# Substitutions in a minibinder against Cmr5

The target is the archaeal CRISPR type III-B/RAMP module-associated protein Cmr5.

Target sequence: MSENAPITRQQERAQKAYKCISPRTKDANGQEIKNDKDNEEYNQLAKRFPALVHNCGLAQALAFVQAKEKDVNIGKAYLSNLSDVMGLKKDEDLGNIIRTAELRDYQRLTREAIESATWLKRYSEALLEKD

Starting binder sequence: SPELTLLAHIEFGAIFIKVLMSADDEAFERATEIMKENRSNYDGKPFTEEVMQAFTNLFNQVIPLIDPEIAKELRKEFEEYLKKMSKLLAEDNQ

Predicted complex (target, then binder):
């Protein structure tokens, strides 16, 4: 990829989402992973998260993923990936940003989260889904 | 008020996410289609009686798609939500 060529916001989201998902397809030896339970759980979450935000609200979708008892590590991995695709800095906590946001900013962040989560959904379906 | 609006959407979301995640894949897709058709009635809007009615209509349309045992408990939670939010909305309008 050329360092001198500008890219669009959507291209940036797509690149970040691919970088988040593609490592899940390989084990330590570089072999394709099959029948991986963590990837199945990640895919189910990633496939549903855009709709969760869209229909239930960003704050509640985040809280639910963070509180998900069976998939705590998967929830953390997903939210980290979402934060990366949204362009948040490492010291920014999406939960804290949401709790302190005014309504207009909350609505804007919600739309940004849906856009970012949609790219994660696309690559999760493309790379992690069986059959 | 902005505070009431945020609270109302967050607490509705907490109940509704339990409904969505109790659904199998087919029920989930059907529920999200219903939500998409109705979203303009509540999404991004200040909490009013109109939005509260929109939440109620949506809940009633999707709750039949999940396990009846889980639905029974979630119906009770939603009734308590409506009582709480009705009271807070009345106070907010004063």
């Amino acid at each position: 990829m050329s360092e001198n060529a500008p890219i669009t916001r959507q291209q940036e989201r797509a690149q970040k989402a691919y970088k988040c998902i593609s490592p899940r397809t390989k084990d330590a030896n570089g072999q394709e992973i099959k029948n991986d339970k963590d990837n199945e759980e990640y895919n189910q979450l990633a496939k549903r998260f855009p709709a969760l935000v869209h229909n239930c609200g960003l704050a509640q979708a985040l809280a639910f993923v963070q509180a998900k008892e069976k998939d705590v590590n998967i929830g953390k991995a997903y939210l980290s990936n979402l934060s990366d695709v949204m362009g948040l800095k490492k010291d920014e906590d999406l939960g804290n940003i949401i709790r302190t946001a005014e309504l207009r900013d909350y609505q804007r962040l919600t739309r940004e989260a849906i856009e970012s989560a949609t790219w994660l959904k696309r690559y999760s379906e493309a790379l992690l889904e069986k059959d | 008020s902005p505070e009431l609006t945020l609270l109302a959407h967050i607490e509705f979301g907490a109940i509704f996410i339990k409904v969505l995640m109790s659904a199998d894949d087919e029920a989930f897709e059907r529920a999200t289609e219903i939500m998409k058709e109705n979203r303009s009635n509540y999404d991004g809007k200040p909490f009013t009686e109109e939005v509260m009615q929109a939440f109620t209509n949506l809940f009633n349309q999707v709750i039949p798609l999940i396990d009846p045992e889980i639905a029974k408990e979630l119906r009770k939670e939603f009734e308590e939500y409506l009582k709480k939010m009705s009271k807070l909305l009345a106070e907010d309008n004063q």

Every structure and every verdict on binding here comes from prediction, not measurement.

## Helix 4, outside the contact surface

What does L89K do to the starting binder? The substitution is computed to be favorable, and this design becomes the incumbent, the best so far and the base for further changes. Neither leucine nor lysine makes a lasting contact with the target here. Elsewhere, binder D25 gains a salt bridge to target K47 and comes near the like-charged target E129. The contacts do not explain how position 89 produces the gain.

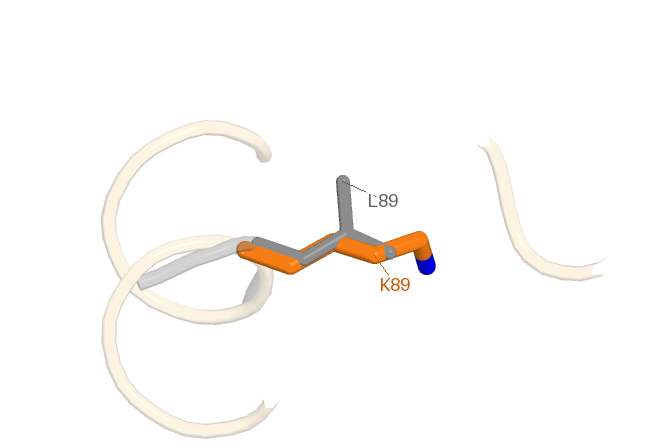
L89K is shown with the old binder laid onto the new pose, the old side chain gray and the new one orange, while target residues, blue in close-ups, are too distant to appear. Throughout, dashed lines are the polar contacts of just the one model drawn; only those that persist from model to model count as bonds in the text.

## The nonpolar patch around target L52

How does the binder fare with L20G in helix 1? It is computed to be strongly unfavorable. Binder L20 rests against target L52 in the incumbent, whereas the glycine design has no reliably predicted placement. Glycine has no side chain to cover L52 and tends to destabilize helices, so either effect could contribute.

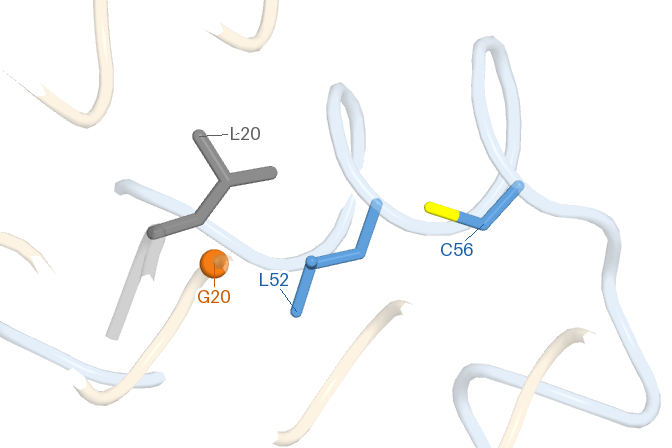
L20G is shown beside target L52 and C56.

And what about L20D at the same position? This design is also computed to be far less favorable than the incumbent, and its position on the target is uncertain. Aspartate branches much as leucine does, but it would bring a charge against target L52. The likely cost is stripping water from a carboxylate with no partner to compensate.

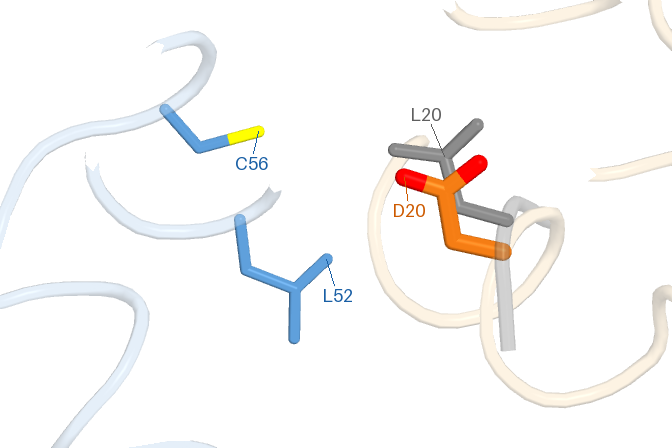
L20D is laid onto the incumbent's pose, with target L52 and C56.

What follows from F28E in binder helix 2? The computed effect is unfavorable by a wide margin. The ring of binder F28 lies against target R48, A51 and L52, and with glutamate no dependable complex emerges. An acid might seem a good match for R48, but the result suggests that this spot needs a broad nonpolar surface more than another charge.

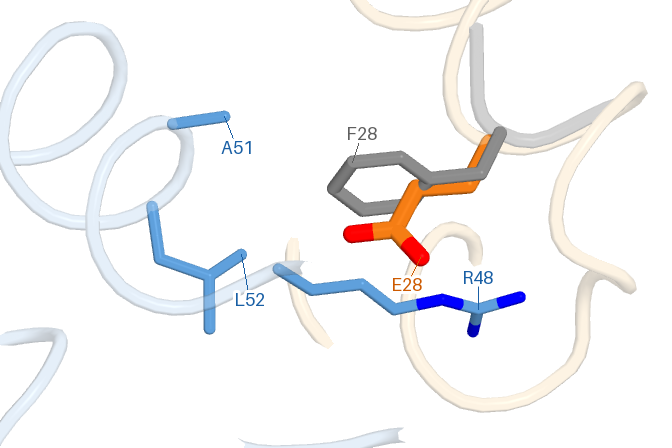
F28E is overlaid on the incumbent's pose, near target R48, A51 and L52.

## The polar edge at target H54 and N55

Does R39K in binder helix 2 change the prediction? It is computed to be about neutral, so the incumbent stays. Binder R39 forms a hydrogen bond with target N55, while lysine forms one with the backbone of target H54. Both side chains are long, positive hydrogen-bond donors, and one contact appears to stand in for the other.

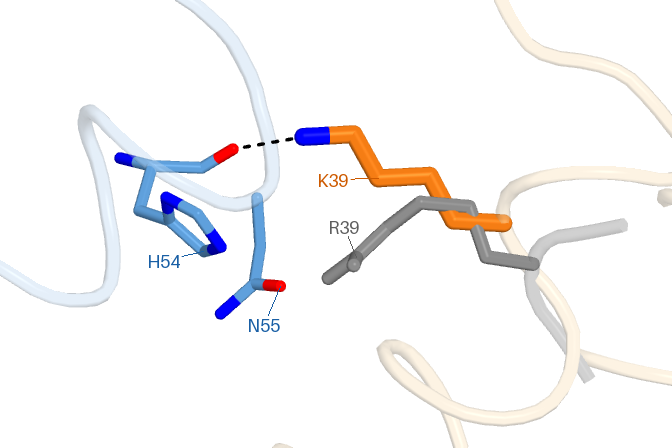
R39K is shown with target H54 and N55.

Where does R39E stand against the incumbent? Reversing the charge is computed to be unfavorable. The incumbent's hydrogen bond to target N55 gives way to a complex too uncertain to read. Unlike arginine and lysine, a charged glutamate side chain cannot donate a hydrogen bond, which may make it a poor partner for the carbonyl oxygens here.

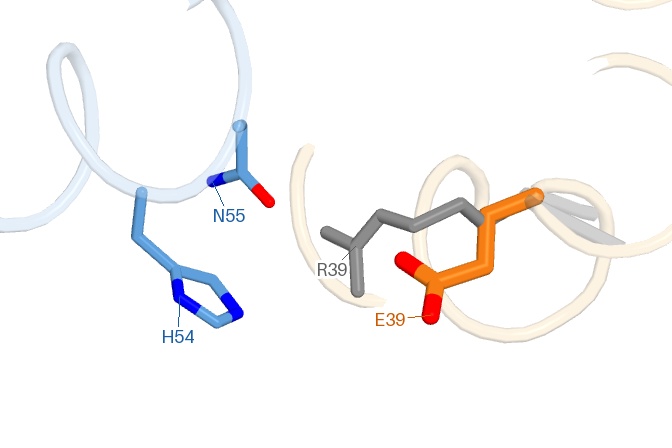
R39E is shown next to target H54 and N55.

## The charged patch at target K47 and R48

What is the effect of D25E in binder helix 2? It is computed to be highly unfavorable. Binder D25 makes salt bridges with target K47 and R48 while sitting close to target E129, and the glutamate design cannot be placed with any assurance. Since the charge is unchanged, geometry probably matters: an extra methylene could misalign the bridges or bring the acid nearer E129.

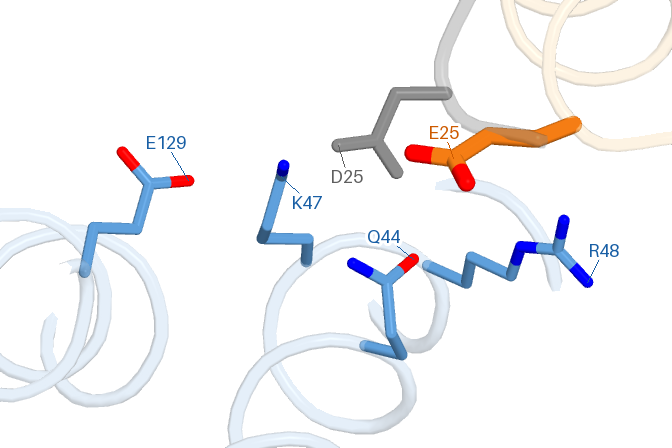
D25E is shown among target Q44, K47, R48 and E129.

## Helix 1 against target L52, C56 and F64

How does L20W compare with the incumbent? The substitution is computed to be unfavorable, though less so than glycine or aspartate. Tryptophan keeps leucine's contact with target L52 and also reaches target N55 and C56, but the binder shifts. Binder P2 and L6 now meet target L103, and L6 also meets target Y106. Meanwhile, binder M21 loses its packing against target R48 and L52, and binder A23 loses its backbone hydrogen bond to R48. Position 20 thus seems to prefer a nonpolar side chain of moderate size.

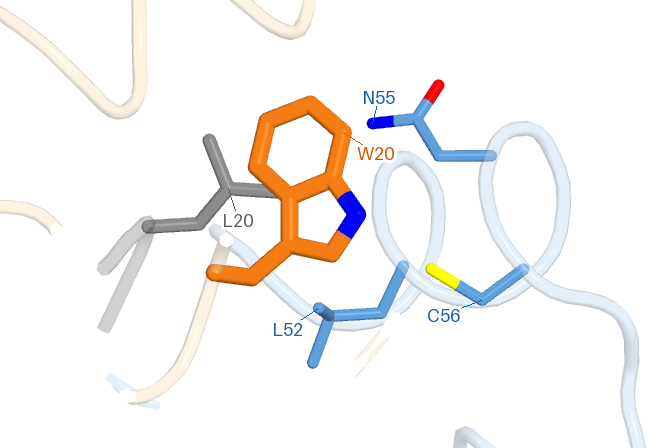
L20W is shown with target L52, N55 and C56.

What happens with M21Q, one residue along the helix? A large unfavorable change is computed. Binder M21 nestles among target L45, R48, L52 and F64, but the prediction finds no trustworthy arrangement with glutamine. The two side chains are similar in length, so the likely problem is a polar amide in mostly nonpolar surroundings.

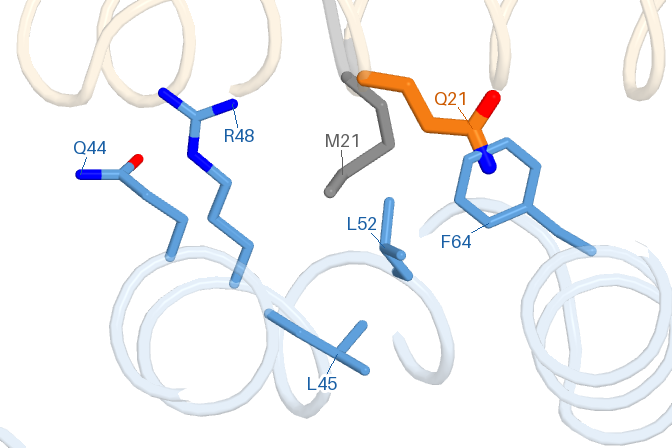
M21Q is laid onto the incumbent's pose, with target Q44, L45, R48, L52 and F64.

Which way does F16M move the design? It is computed to be favorable and joins L89K in the new incumbent. Binder F16, which lay against target C56 in the starting design, has no consistent target contact once L89K is present, and methionine only grazes C56. A flexible chain may settle more easily at this margin, but so faint a contact does not explain the improvement.

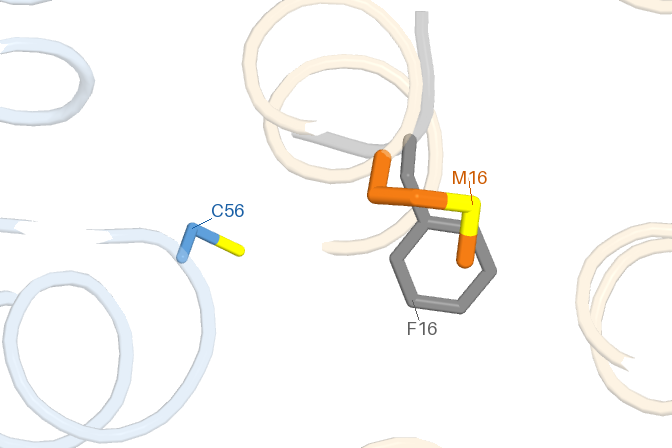
F16M is shown beside target C56.

What does I17F do at the neighboring position? This design is computed to be much less favorable than the incumbent. Binder I17 fits among target L52, C56, Q60, A61 and F64, while phenylalanine leaves the binding mode unresolved. Both are hydrophobic, which points to shape: a rigid ring probably needs more room than the site offers.

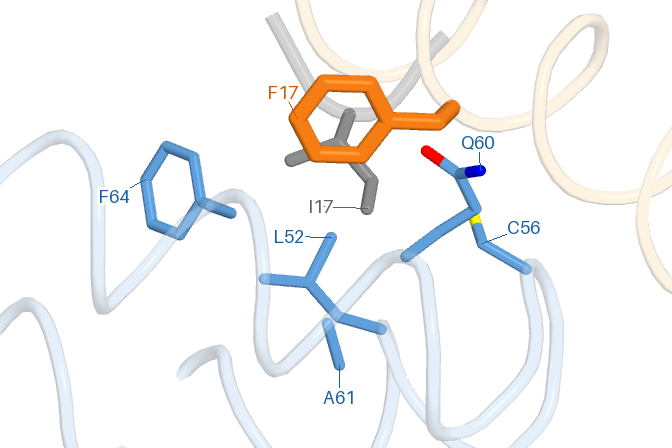
I17F is shown with target L52, C56, Q60, A61 and F64.

## Helix 2 facing target K47 and R48

How does D25W turn out? The computed outcome is strongly unfavorable. Tryptophan lies against target K47 and R48, replacing both of aspartate's salt bridges with packing. The nearby like charge of target E129 is no longer an issue, yet that apparently does not make up for the loss. Together with D25E, this suggests that the position needs both a negative charge and a short reach.

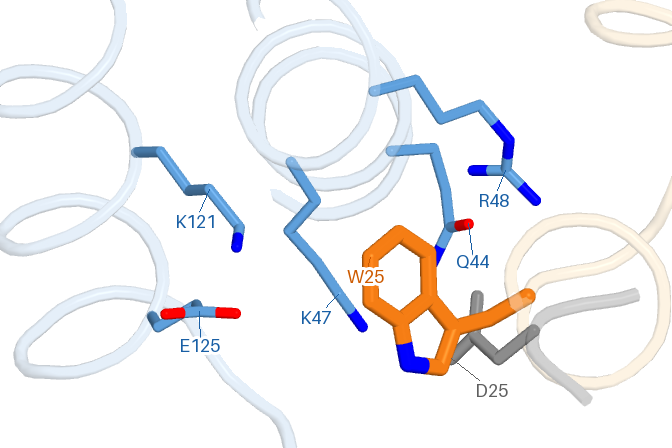
D25W is shown with target Q44, K47, R48, K121 and E125.

## Helix 1 beside target Q60

What comes of G13A in binder helix 1? Alanine is computed to be favorable, making G13A+F16M+L89K the incumbent. Glycine only brushes target C56 and Q60, whereas alanine packs against Q60, although binder I17 loses its contact with target A61. The added methyl group plausibly fills a small gap, and alanine's preference for helices may help too.

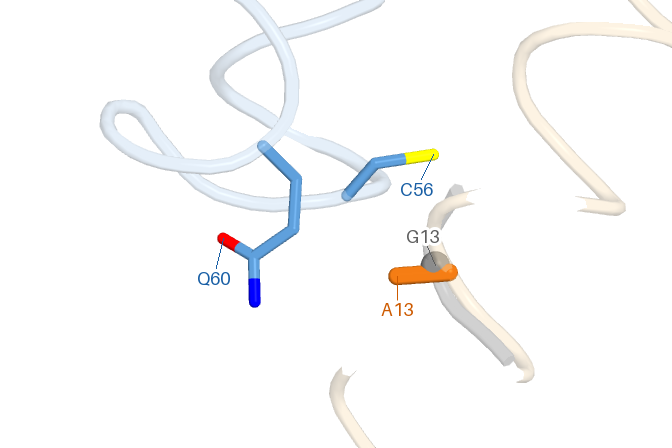
G13A is shown next to target C56 and Q60.

And how does I10G fare, about one helical turn earlier? It is computed to be favorable and is carried into the incumbent. Isoleucine makes only glancing contact with target Q60, while glycine forms a backbone hydrogen bond to it, and binder I17 regains target A61. Removing bulk may let the helix seat better. The starting design made a backbone bond to Q60 with isoleucine, however, so that bond does not require glycine.

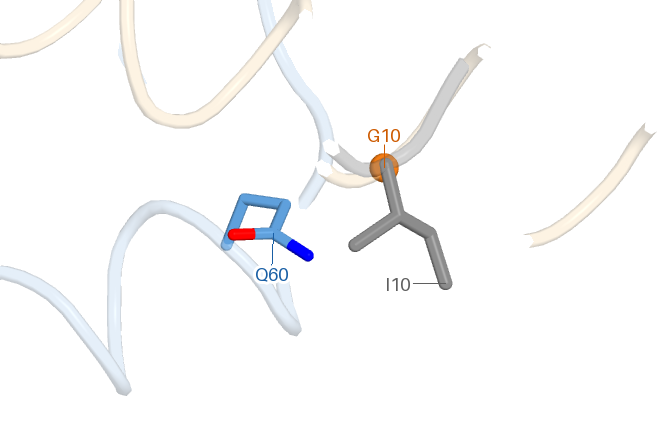
I10G is shown beside target Q60.

## The pocket between target L52 and F64

What is the verdict on M21R? It is computed to be very unfavorable. In the incumbent, binder M21 presses against target R48, L52 and F64, and the arginine design yields no well-defined complex. Arginine would put a positive charge beside R48 and against nonpolar side chains. As with glutamine, a polar group seems ill suited to this site.

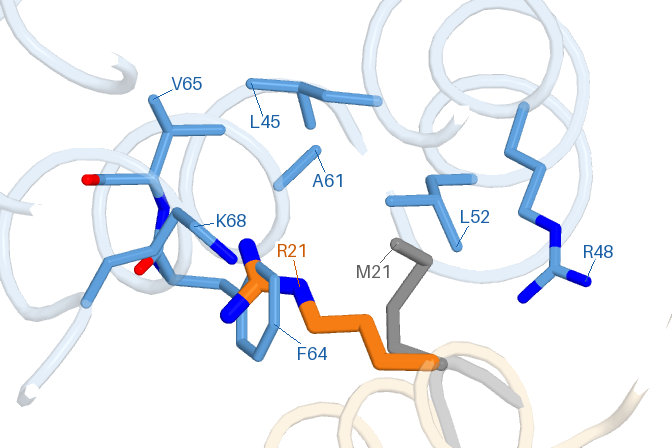
M21R is overlaid on the incumbent's pose, with target L45, R48, L52, A61, F64, V65 and K68.

Where does I17W leave the binder? The substitution is computed to be unfavorable by a large margin, and the incumbent stands. Binder I17 is surrounded by target L52, C56, Q60, A61 and F64, but with tryptophan the modelled placement is too doubtful to interpret. This agrees with I17F and suggests that the pocket is too tight for an aromatic ring.

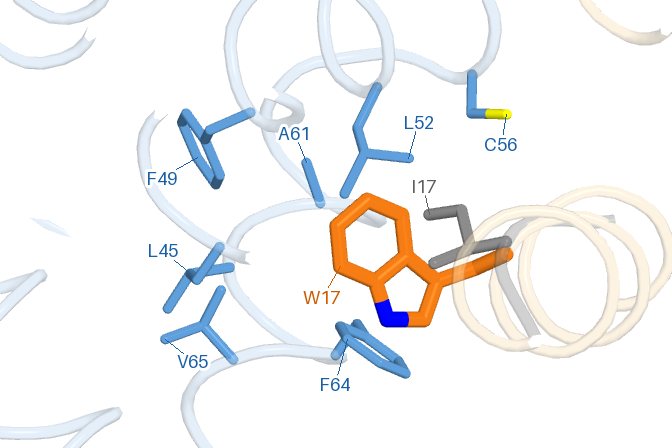
I17W is laid onto the incumbent's pose, with target L45, F49, L52, C56, A61, F64 and V65.

## The whole interface

The best design overall carries I10G+G13A+F16M+L89K. It is computed to be far more favorable than the start, and its interface is predicted with confidence.

Final binder sequence: SPELTLLAHGEFAAIMIKVLMSADDEAFERATEIMKENRSNYDGKPFTEEVMQAFTNLFNQVIPLIDPEIAKELRKEFEEYLKKMSKLKAEDNQ

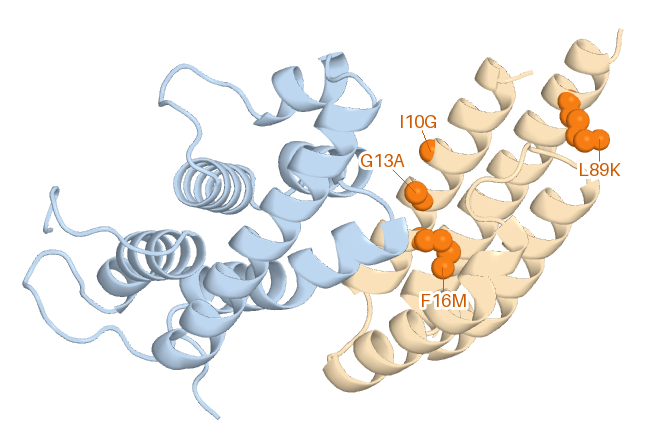
The final complex is shown with the target pale blue, the binder pale orange and the side chains that differ from the start as orange spheres.

The predictions favor a binder that covers the surface around target L52 with well-fitted nonpolar side chains: isoleucine at 17, leucine at 20, methionine at 21 and phenylalanine at 28. Beside target Q60 they favor small binder residues, glycine at 10 and alanine at 13. Binder M16 and K89 are also preferred, for reasons the contacts leave unclear.

Around this core, the predictions favor a short acid at binder position 25 to bridge target K47 and R48, and arginine or lysine at 39 to donate hydrogen bonds near target H54 and N55. In the final model, the backbones of binder A23 and D24 also bond to target R48, and binder M35 rests on target N55, though no substitution tests these three positions.

The changes to avoid, by these predictions, are polar or charged side chains at binder positions 20, 21 and 28, aromatic rings at 17, glycine or tryptophan at 20, a longer acid or a bulky neutral ring at 25, and a negative charge at 39.